# What a minibinder needs against a Planctomycetota globin-domain protein

The target is a globin domain-containing protein from Planctomycetota.

Target sequence: MDINESVEAILSDKQVMCELFFRRFLEKHPEARQYFADADMTKQANFLTIALAIIEDHYEHEYRTTEHYLKVLGTRHRKWGIPVELYAPFRDCLLETMAEFHGDDWTEELAGQWRKAIDKATETMLEGYDHTYIY

Starting minibinder: GFLFFDDDDDDEYLEELYMEIDAALYRPQKRLNRLAEKLNVDEDDAFDIIMELYQNLFEKFKEDPNFDLEEELKYEFKDARKKILDIAEREKRQ

Structures and binding effects here are all computed, not measured; plausible as they may be, they remain predictions.

## 1. N33W and I50N

The first variant carries two substitutions, N33W on the binder's first helix and I50N on its second. It is predicted to bind far worse than the parent, which here is the starting design, so the parent stays. In the parent, N33 sits against target Y63 and hydrogen-bonds to target T65, while I50 rests on the same T65. The model cannot place W33 or N50 with any confidence, so there are no new contacts to read. A plausible reading is that a bulky ring replaces a small polar group at one position and a polar group replaces a greasy one at the other. The pair was tested together, so the blame cannot be divided.

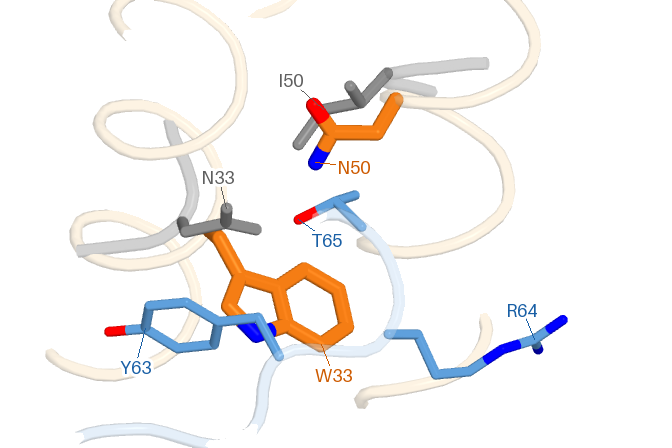
Close-up of N33W and I50N, with the variant laid onto the earlier design's pose: old side chains gray, new ones orange, and target residues Y63, R64 and T65 blue. Here and below, any dashes link polar atoms that lie close in one sampled model; the text follows the consensus of the predictions, so the two can differ.

## 2. Y26W and R27Y

Next come two neighbors in the middle of helix 1, Y26W and R27Y. The variant is predicted to be neutral, and the parent is kept. Y26 lies in a greasy patch formed by target I50, A53 and I54. W26 keeps all three contacts and adds target L11. R27 only grazes target E8 and L11, and Y27 makes no lasting contact at all. Swapping one large aromatic for another probably preserves the character of the patch, which would fit the flat result.

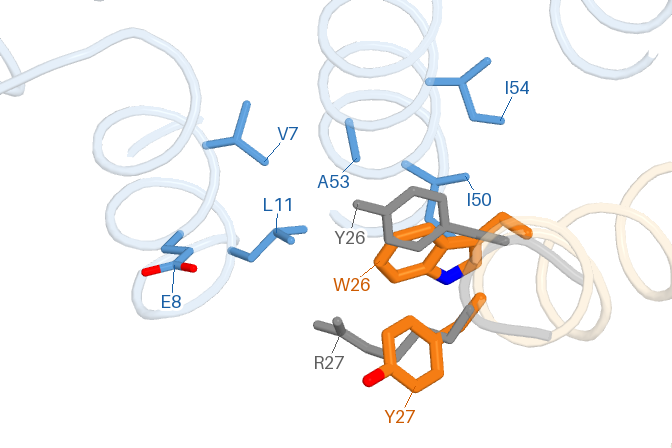
Close-up of Y26W and R27Y, with target residues V7, E8, L11, I50, A53 and I54.

## 3. E16N and N33H

This variant combines E16N, near the start of helix 1, with N33H, further along it. By the model it is far less likely to bind, and the parent stands. E16 forms a salt bridge with target K43; N16 has no charge and touches nothing steadily. H33, by contrast, still meets target Y63 and T65 and keeps a hydrogen bond to T65. Other contacts move too: R34 loses its salt bridge with target D57 and its contact with H61, Q29 leaves T65, and K30 picks up D57 instead. The lost charge pairing at 16 is a likely contributor, but N33H came along with it and cannot be cleared.

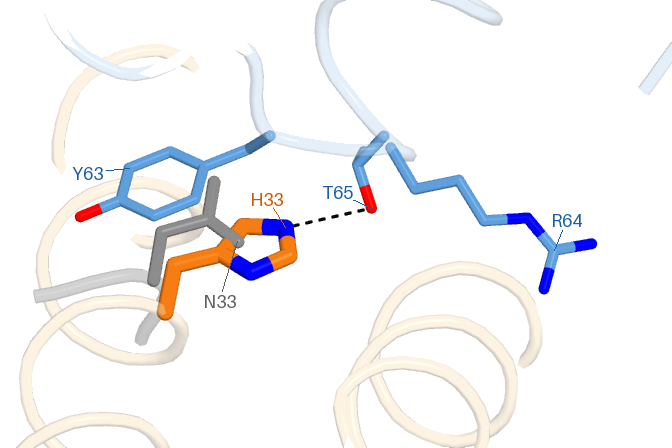
Close-up of N33H, with target residues Y63, R64 and T65.

## 4. Y18E and A23V

Both substitutions are on helix 1: Y18E and A23V. The variant is a better predicted binder than the parent and becomes the new parent, so E18 and V23 are carried forward. Y18 lay against target R76, and E18 forms a salt bridge with that same arginine. A23 barely reached target N46 and I50, whereas V23 sits firmly against N46, F47 and I50. Nearby, E15 gains a hydrogen bond to target W80, and E20 gains a salt bridge with K43 and contact with F47. An acid facing an arginine and a larger greasy side chain facing a greasy patch both make chemical sense, though the two effects are not separated.

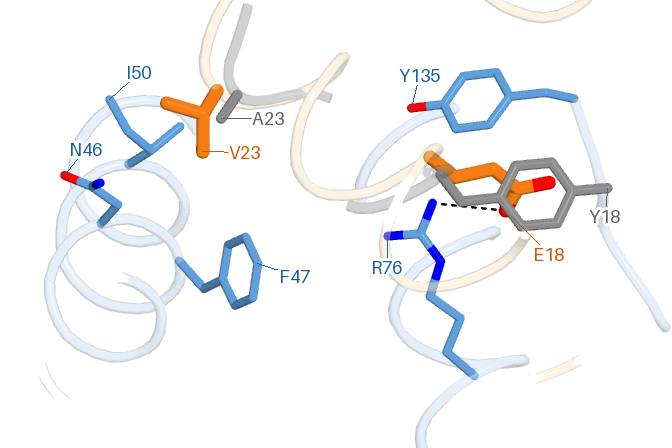
Close-up of Y18E and A23V, with target residues N46, F47, I50, R76 and Y135.

## 5. F4Q and D11E

F4Q changes the loop before helix 1, and D11E changes the start of that helix. The result is predicted to be neutral, leaving the parent in place. Neither F4 nor D11 has a steady contact with the target. Q4 makes none either, and E11 just grazes target K79. With so little interface touched, a flat outcome is unsurprising.

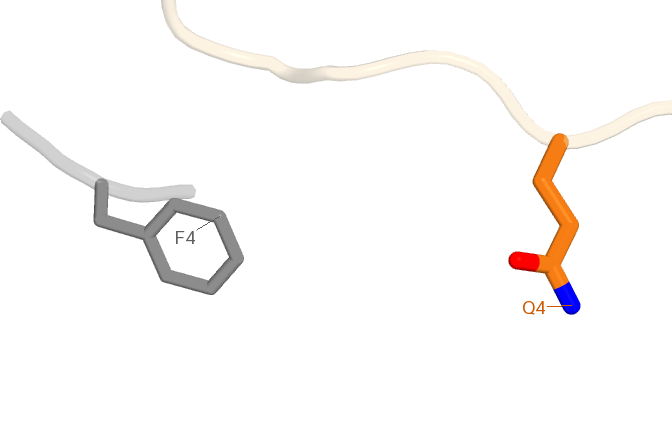
Close-up of F4Q, with the old binder laid onto the new pose; no target residue is close enough to be drawn.

## 6. E43D and Y54K

Here the substitutions fall on helix 2: E43D and Y54K. The variant is superior to the parent by the score, and it takes over as parent with D43 and K54 in place. E43 rested on target R64; D43's side chain hydrogen-bonds to the backbone of R64. Y54 touched target Y135, and K54 still does. Around them, E18 and D22 gain contact with Y135 and Y26 gains L11, while D22 loses its salt bridge with R76 and M51 loses Y135. The contacts go both ways and do not fully explain the gain, nor do they show which substitution matters more.

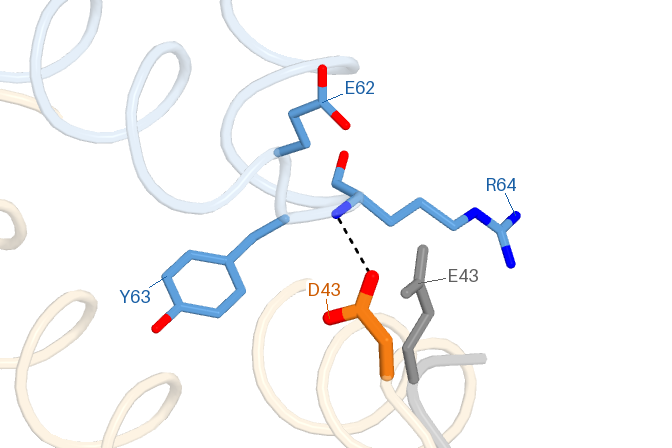
Close-up of E43D, with target residues E62, Y63 and R64.

## 7. L3F and F4Q

Two adjacent loop residues change, L3F and F4Q. The model sees no real difference in binding, and the parent is retained. In the parent, neither position holds a steady contact. F3 now lies against target F36, H77, I82 and F90, and Q4 brushes Y35, F36, Q44 and W80. E15 also gains contact with R76. An aromatic ring among largely greasy residues looks favorable, yet the prediction gives it no credit, and the contacts do not say why.

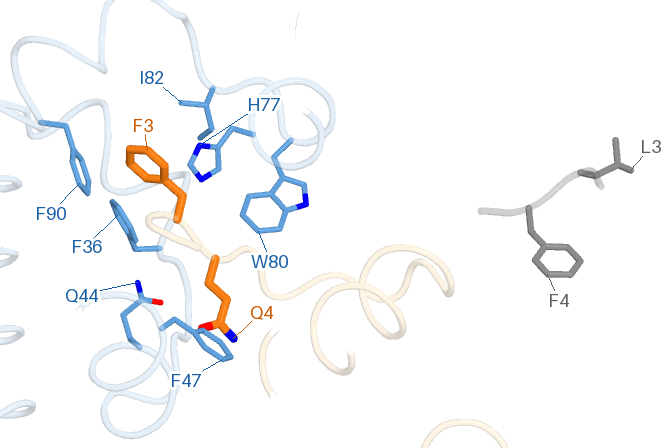
Close-up of L3F and F4Q, with the old binder laid onto the new pose and target residues F36, Q44, F47, H77, W80, I82 and F90.

## 8. D11E and E15D

This variant lengthens one acid and shortens another at the start of helix 1, with D11E and E15D. It scores level with the parent, which remains. E11 forms a salt bridge with target K79, where D11 had no steady contact. E15 hydrogen-bonds to target W80; D15 gives that up for a salt bridge with R76. Q55 also gains a hydrogen bond from its side chain to the backbone of Y135. E18 already pairs with R76 in the parent, so a second acid there may add little.

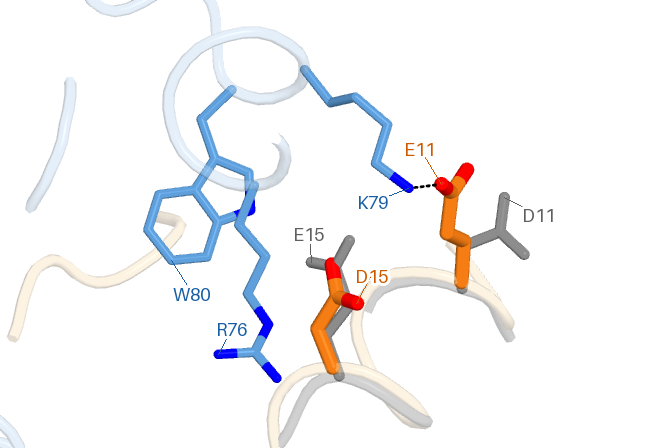
Close-up of D11E and E15D, with target residues R76, K79 and W80.

## 9. E63A and K92R

E63A lies on helix 2 and K92R on helix 3. The pair is predicted to be neutral, and the parent does not change. None of the four side chains, old or new, has a steady target contact. These positions appear to lie outside the working interface, which would account for the result.

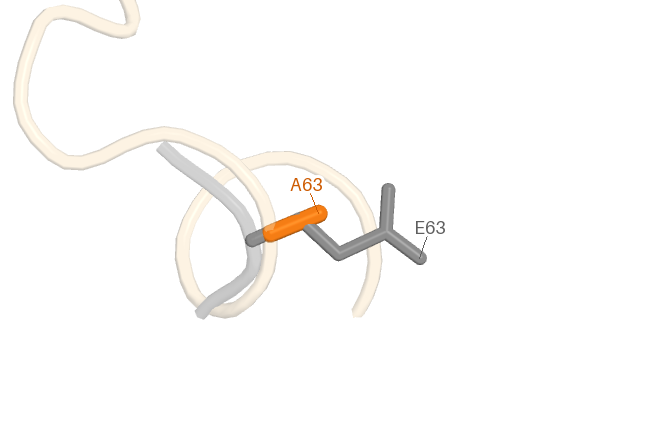
Close-up of E63A; no target residue is close enough to be drawn.

## 10. D9T and Q55N

D9T is at the beginning of helix 1, and Q55N is on helix 2, next to K54. Binding is predicted to be about the same, so the parent holds. D9 and T9 both lack steady target contacts, as do Q55 and N55. Both substitutions exchange one polar side chain for another, away from any established contact, so little change would be expected.

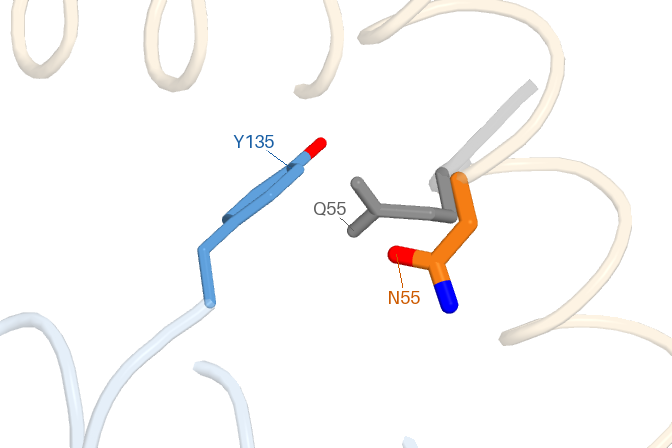
Close-up of Q55N, with target residue Y135.

## 11. E20P and R27E

Both changes are on helix 1: E20P and R27E. This is a poorer predicted binder, and the parent survives. E20 has a salt bridge with target K43 and contact with F47; P20 has neither. R27 pairs with target E8, and E27 finds no steady partner. The whole pose shifts: E16 loses K43 and D22 loses Y135, while D22 regains a salt bridge with R76 and Q29 regains T65. Proline tends to disrupt a helix and E27 would put like charges near each other, so either could be responsible.

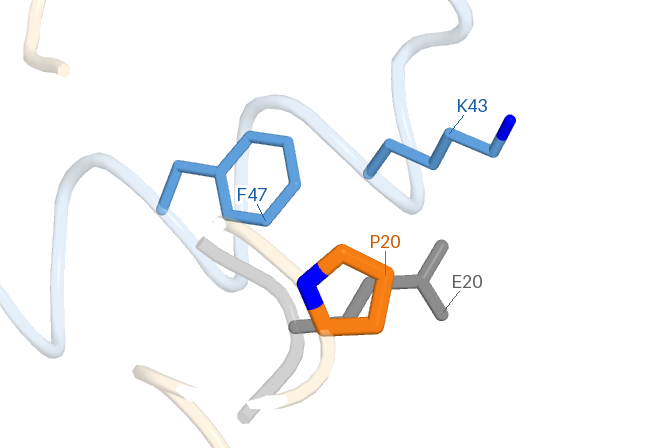
Close-up of E20P, with target residues K43 and F47.

## 12. F4Q and D11E

F4Q and D11E return, this time on a parent that also carries D43 and K54. Once more the variant is predicted to be neutral, and the parent is unchanged. Q4 is as detached as F4 was. E11 now forms a full salt bridge with target K79 rather than grazing it. A charge pair at the edge of an interface, exposed to water, may contribute little, which would fit this outcome.

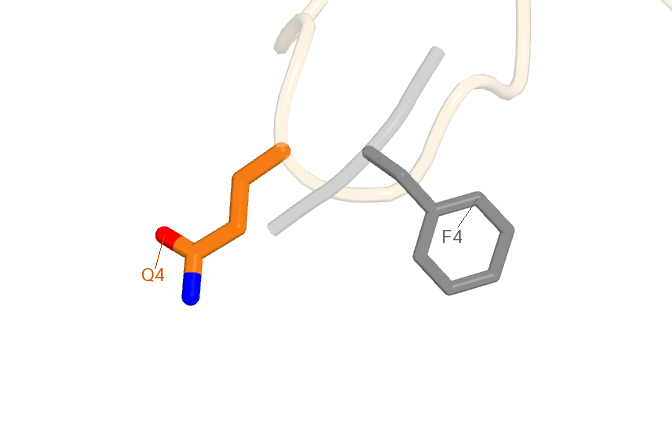
Close-up of F4Q; no target residue is close enough to be drawn.

## 13. D22L and V23L

Neighboring residues on helix 1 change here, D22L and V23L. The variant is predicted to bind far worse, and the parent stays. D22 touches target Y69 and Y135 and hydrogen-bonds to Y135; L22 keeps only Y69. V23 rests on target N46, F47 and I50, and L23 keeps the last two. E15 also loses its hydrogen bond to W80, and E18 its contact with Y135. Replacing an acid with a greasy side chain that cannot hydrogen-bond is the more obvious loss, although V23L is not ruled out.

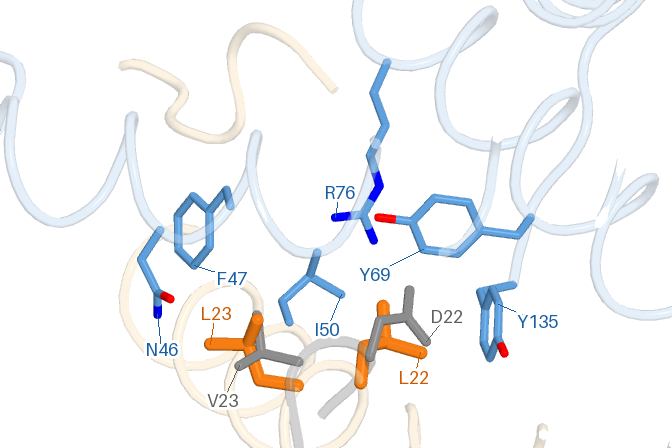
Close-up of D22L and V23L, with target residues N46, F47, I50, Y69, R76 and Y135.

## 14. F5G and E20N

F5G alters the leading loop and E20N alters helix 1. The variant is about as likely to bind as the parent, by the model, and the parent is kept. F5 and G5 both stay clear of the target. E20 gives up its salt bridge with target K43 on becoming N20, but contact with F47 remains. E16 also pairs with K43 in the parent, which may be why the loss at 20 is tolerated.

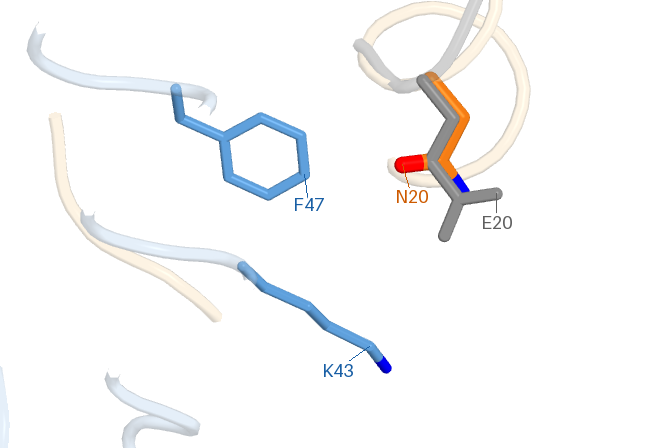
Close-up of E20N, with target residues K43 and F47.

## 15. L3F and E15D

L3F in the loop is now paired with E15D on helix 1. The prediction is neutral, and the parent remains. F3 only skims target F36, Q44, H77 and W80. D15 trades E15's hydrogen bond to W80 for a salt bridge with R76, while E12 gains a hydrogen bond to W80. One polar contact is lost and others appear, so the changes may roughly cancel.

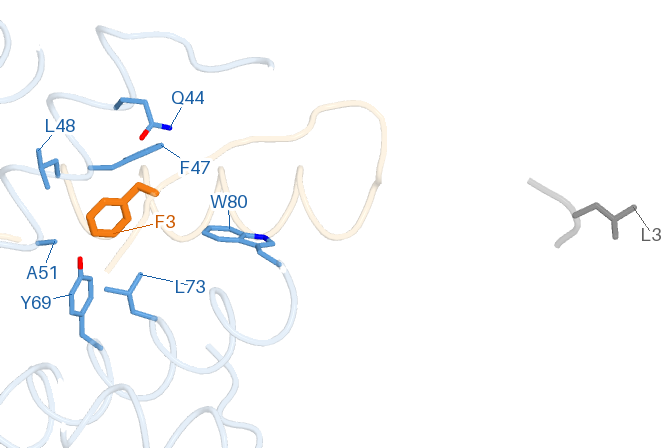
Close-up of L3F, with the old binder laid onto the new pose and target residues Q44, F47, L48, A51, Y69, L73 and W80.

## 16. E18Q and E20L

Two acids on helix 1 lose their charge through E18Q and E20L. The variant is predicted to bind about as well as the parent, which stays. E18 has a salt bridge with target R76 and touches Y135; Q18 keeps Y135 and hydrogen-bonds to R76. E20 pairs with target K43 and touches F47, and L20 keeps only F47. Contact with the same neighbors persists at both positions, which may soften the loss of charge.

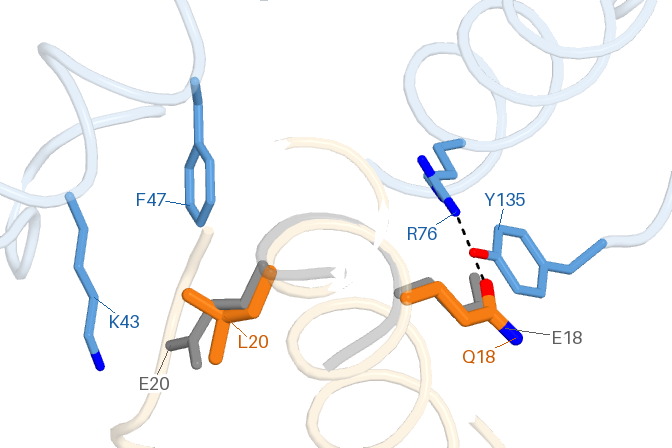
Close-up of E18Q and E20L, with target residues K43, F47, R76 and Y135.

## 17. E15D and F77Y

E15D appears again, now with F77Y on helix 3. This too is predicted to be neutral, so the parent carries on. D15 gives up the hydrogen bond to target W80 and forms salt bridges with R76 and K79. Neither F77 nor Y77 has a steady target contact. Exchanging one polar interaction for others at position 15 seems to make little net difference.

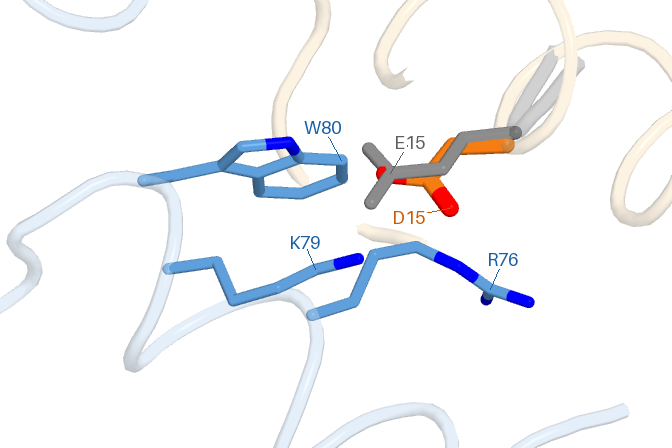
Close-up of E15D, with target residues R76, K79 and W80.

## 18. D22Y and R34E

The substitutions are D22Y, midway along helix 1, and R34E, toward its end. The variant is inferior to the parent by the score, and the parent is not replaced. Y22 still touches target Y69 and Y135 but loses D22's hydrogen bond to Y135. R34 has a salt bridge with target D57, hydrogen bonds to H61 and Y63, and contact with H61; E34 merely grazes Y63. Q29 gains T65 and K30 gains a salt bridge with D57. Reversing the charge opposite D57 is a likely cause, but D22Y may share it.

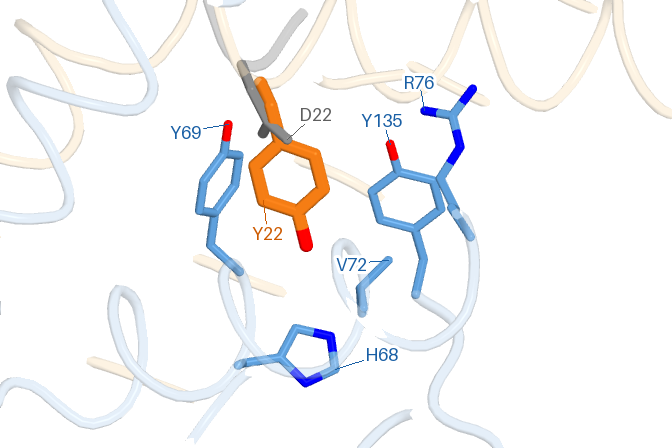
Close-up of D22Y, with target residues H68, Y69, V72, R76 and Y135.

## The final design

The overall best is the parent formed in trial 6: the starting design plus Y18E, A23V, E43D and Y54K. It is predicted to be a far better binder than the start.

Final minibinder: GFLFFDDDDDDEYLEELEMEIDVALYRPQKRLNRLAEKLNVDDDDAFDIIMELKQNLFEKFKEDPNFDLEEELKYEFKDARKKILDIAEREKRQ

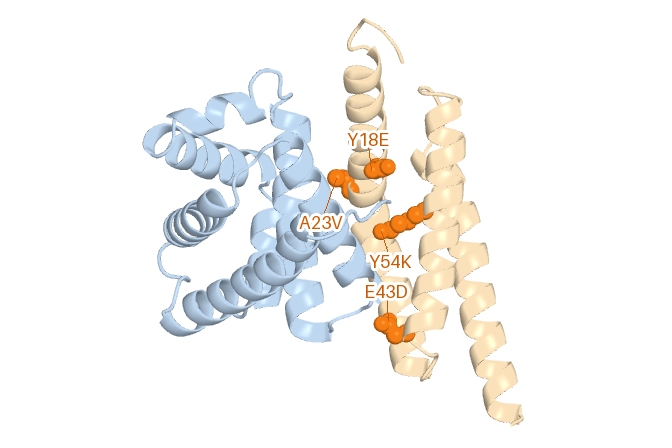
The whole final complex, target pale blue and binder pale orange, with the side chains that differ from the start shown as orange spheres.

## What this target wants from a binder

The predictions favor a first helix that carries most of the interface, with a second helix adding contacts around target R64, T65, H68 and Y135.

At the basic end, near target K43 and R76, acids suit the binder. E16 looks worth keeping, although its one replacement came with N33H. Position 18 favors a polar side chain that can reach R76, and glutamine does about as well there as glutamate. Position 20 tolerates asparagine or leucine, but proline is best avoided. Position 15 accepts either acid.

In the middle, the patch around target F47, I50, A53 and I54 wants greasy or aromatic side chains: valine at 23, and tyrosine or tryptophan at 26. D22 is best left as an acid, since both variants that replaced it did worse, each with a second substitution.

Further along, R34 suits target D57, and an acid there is a poor bet. R27 can pair with target E8; tyrosine was tolerated in an earlier parent, while glutamate appeared only in a losing pair. N33 fits beside target Y63 and T65, and both variants that changed it fared far worse, again in company. On helix 2, I50 is safest left greasy, while D43 and K54 arrived together in an improved design.

Changes in the leading loop, or at positions that do not touch the target, bring no predicted gain, even when they create new contacts. More contacts alone are therefore a weak guide; the predictions favor matching charge to charge and grease to grease along helix 1.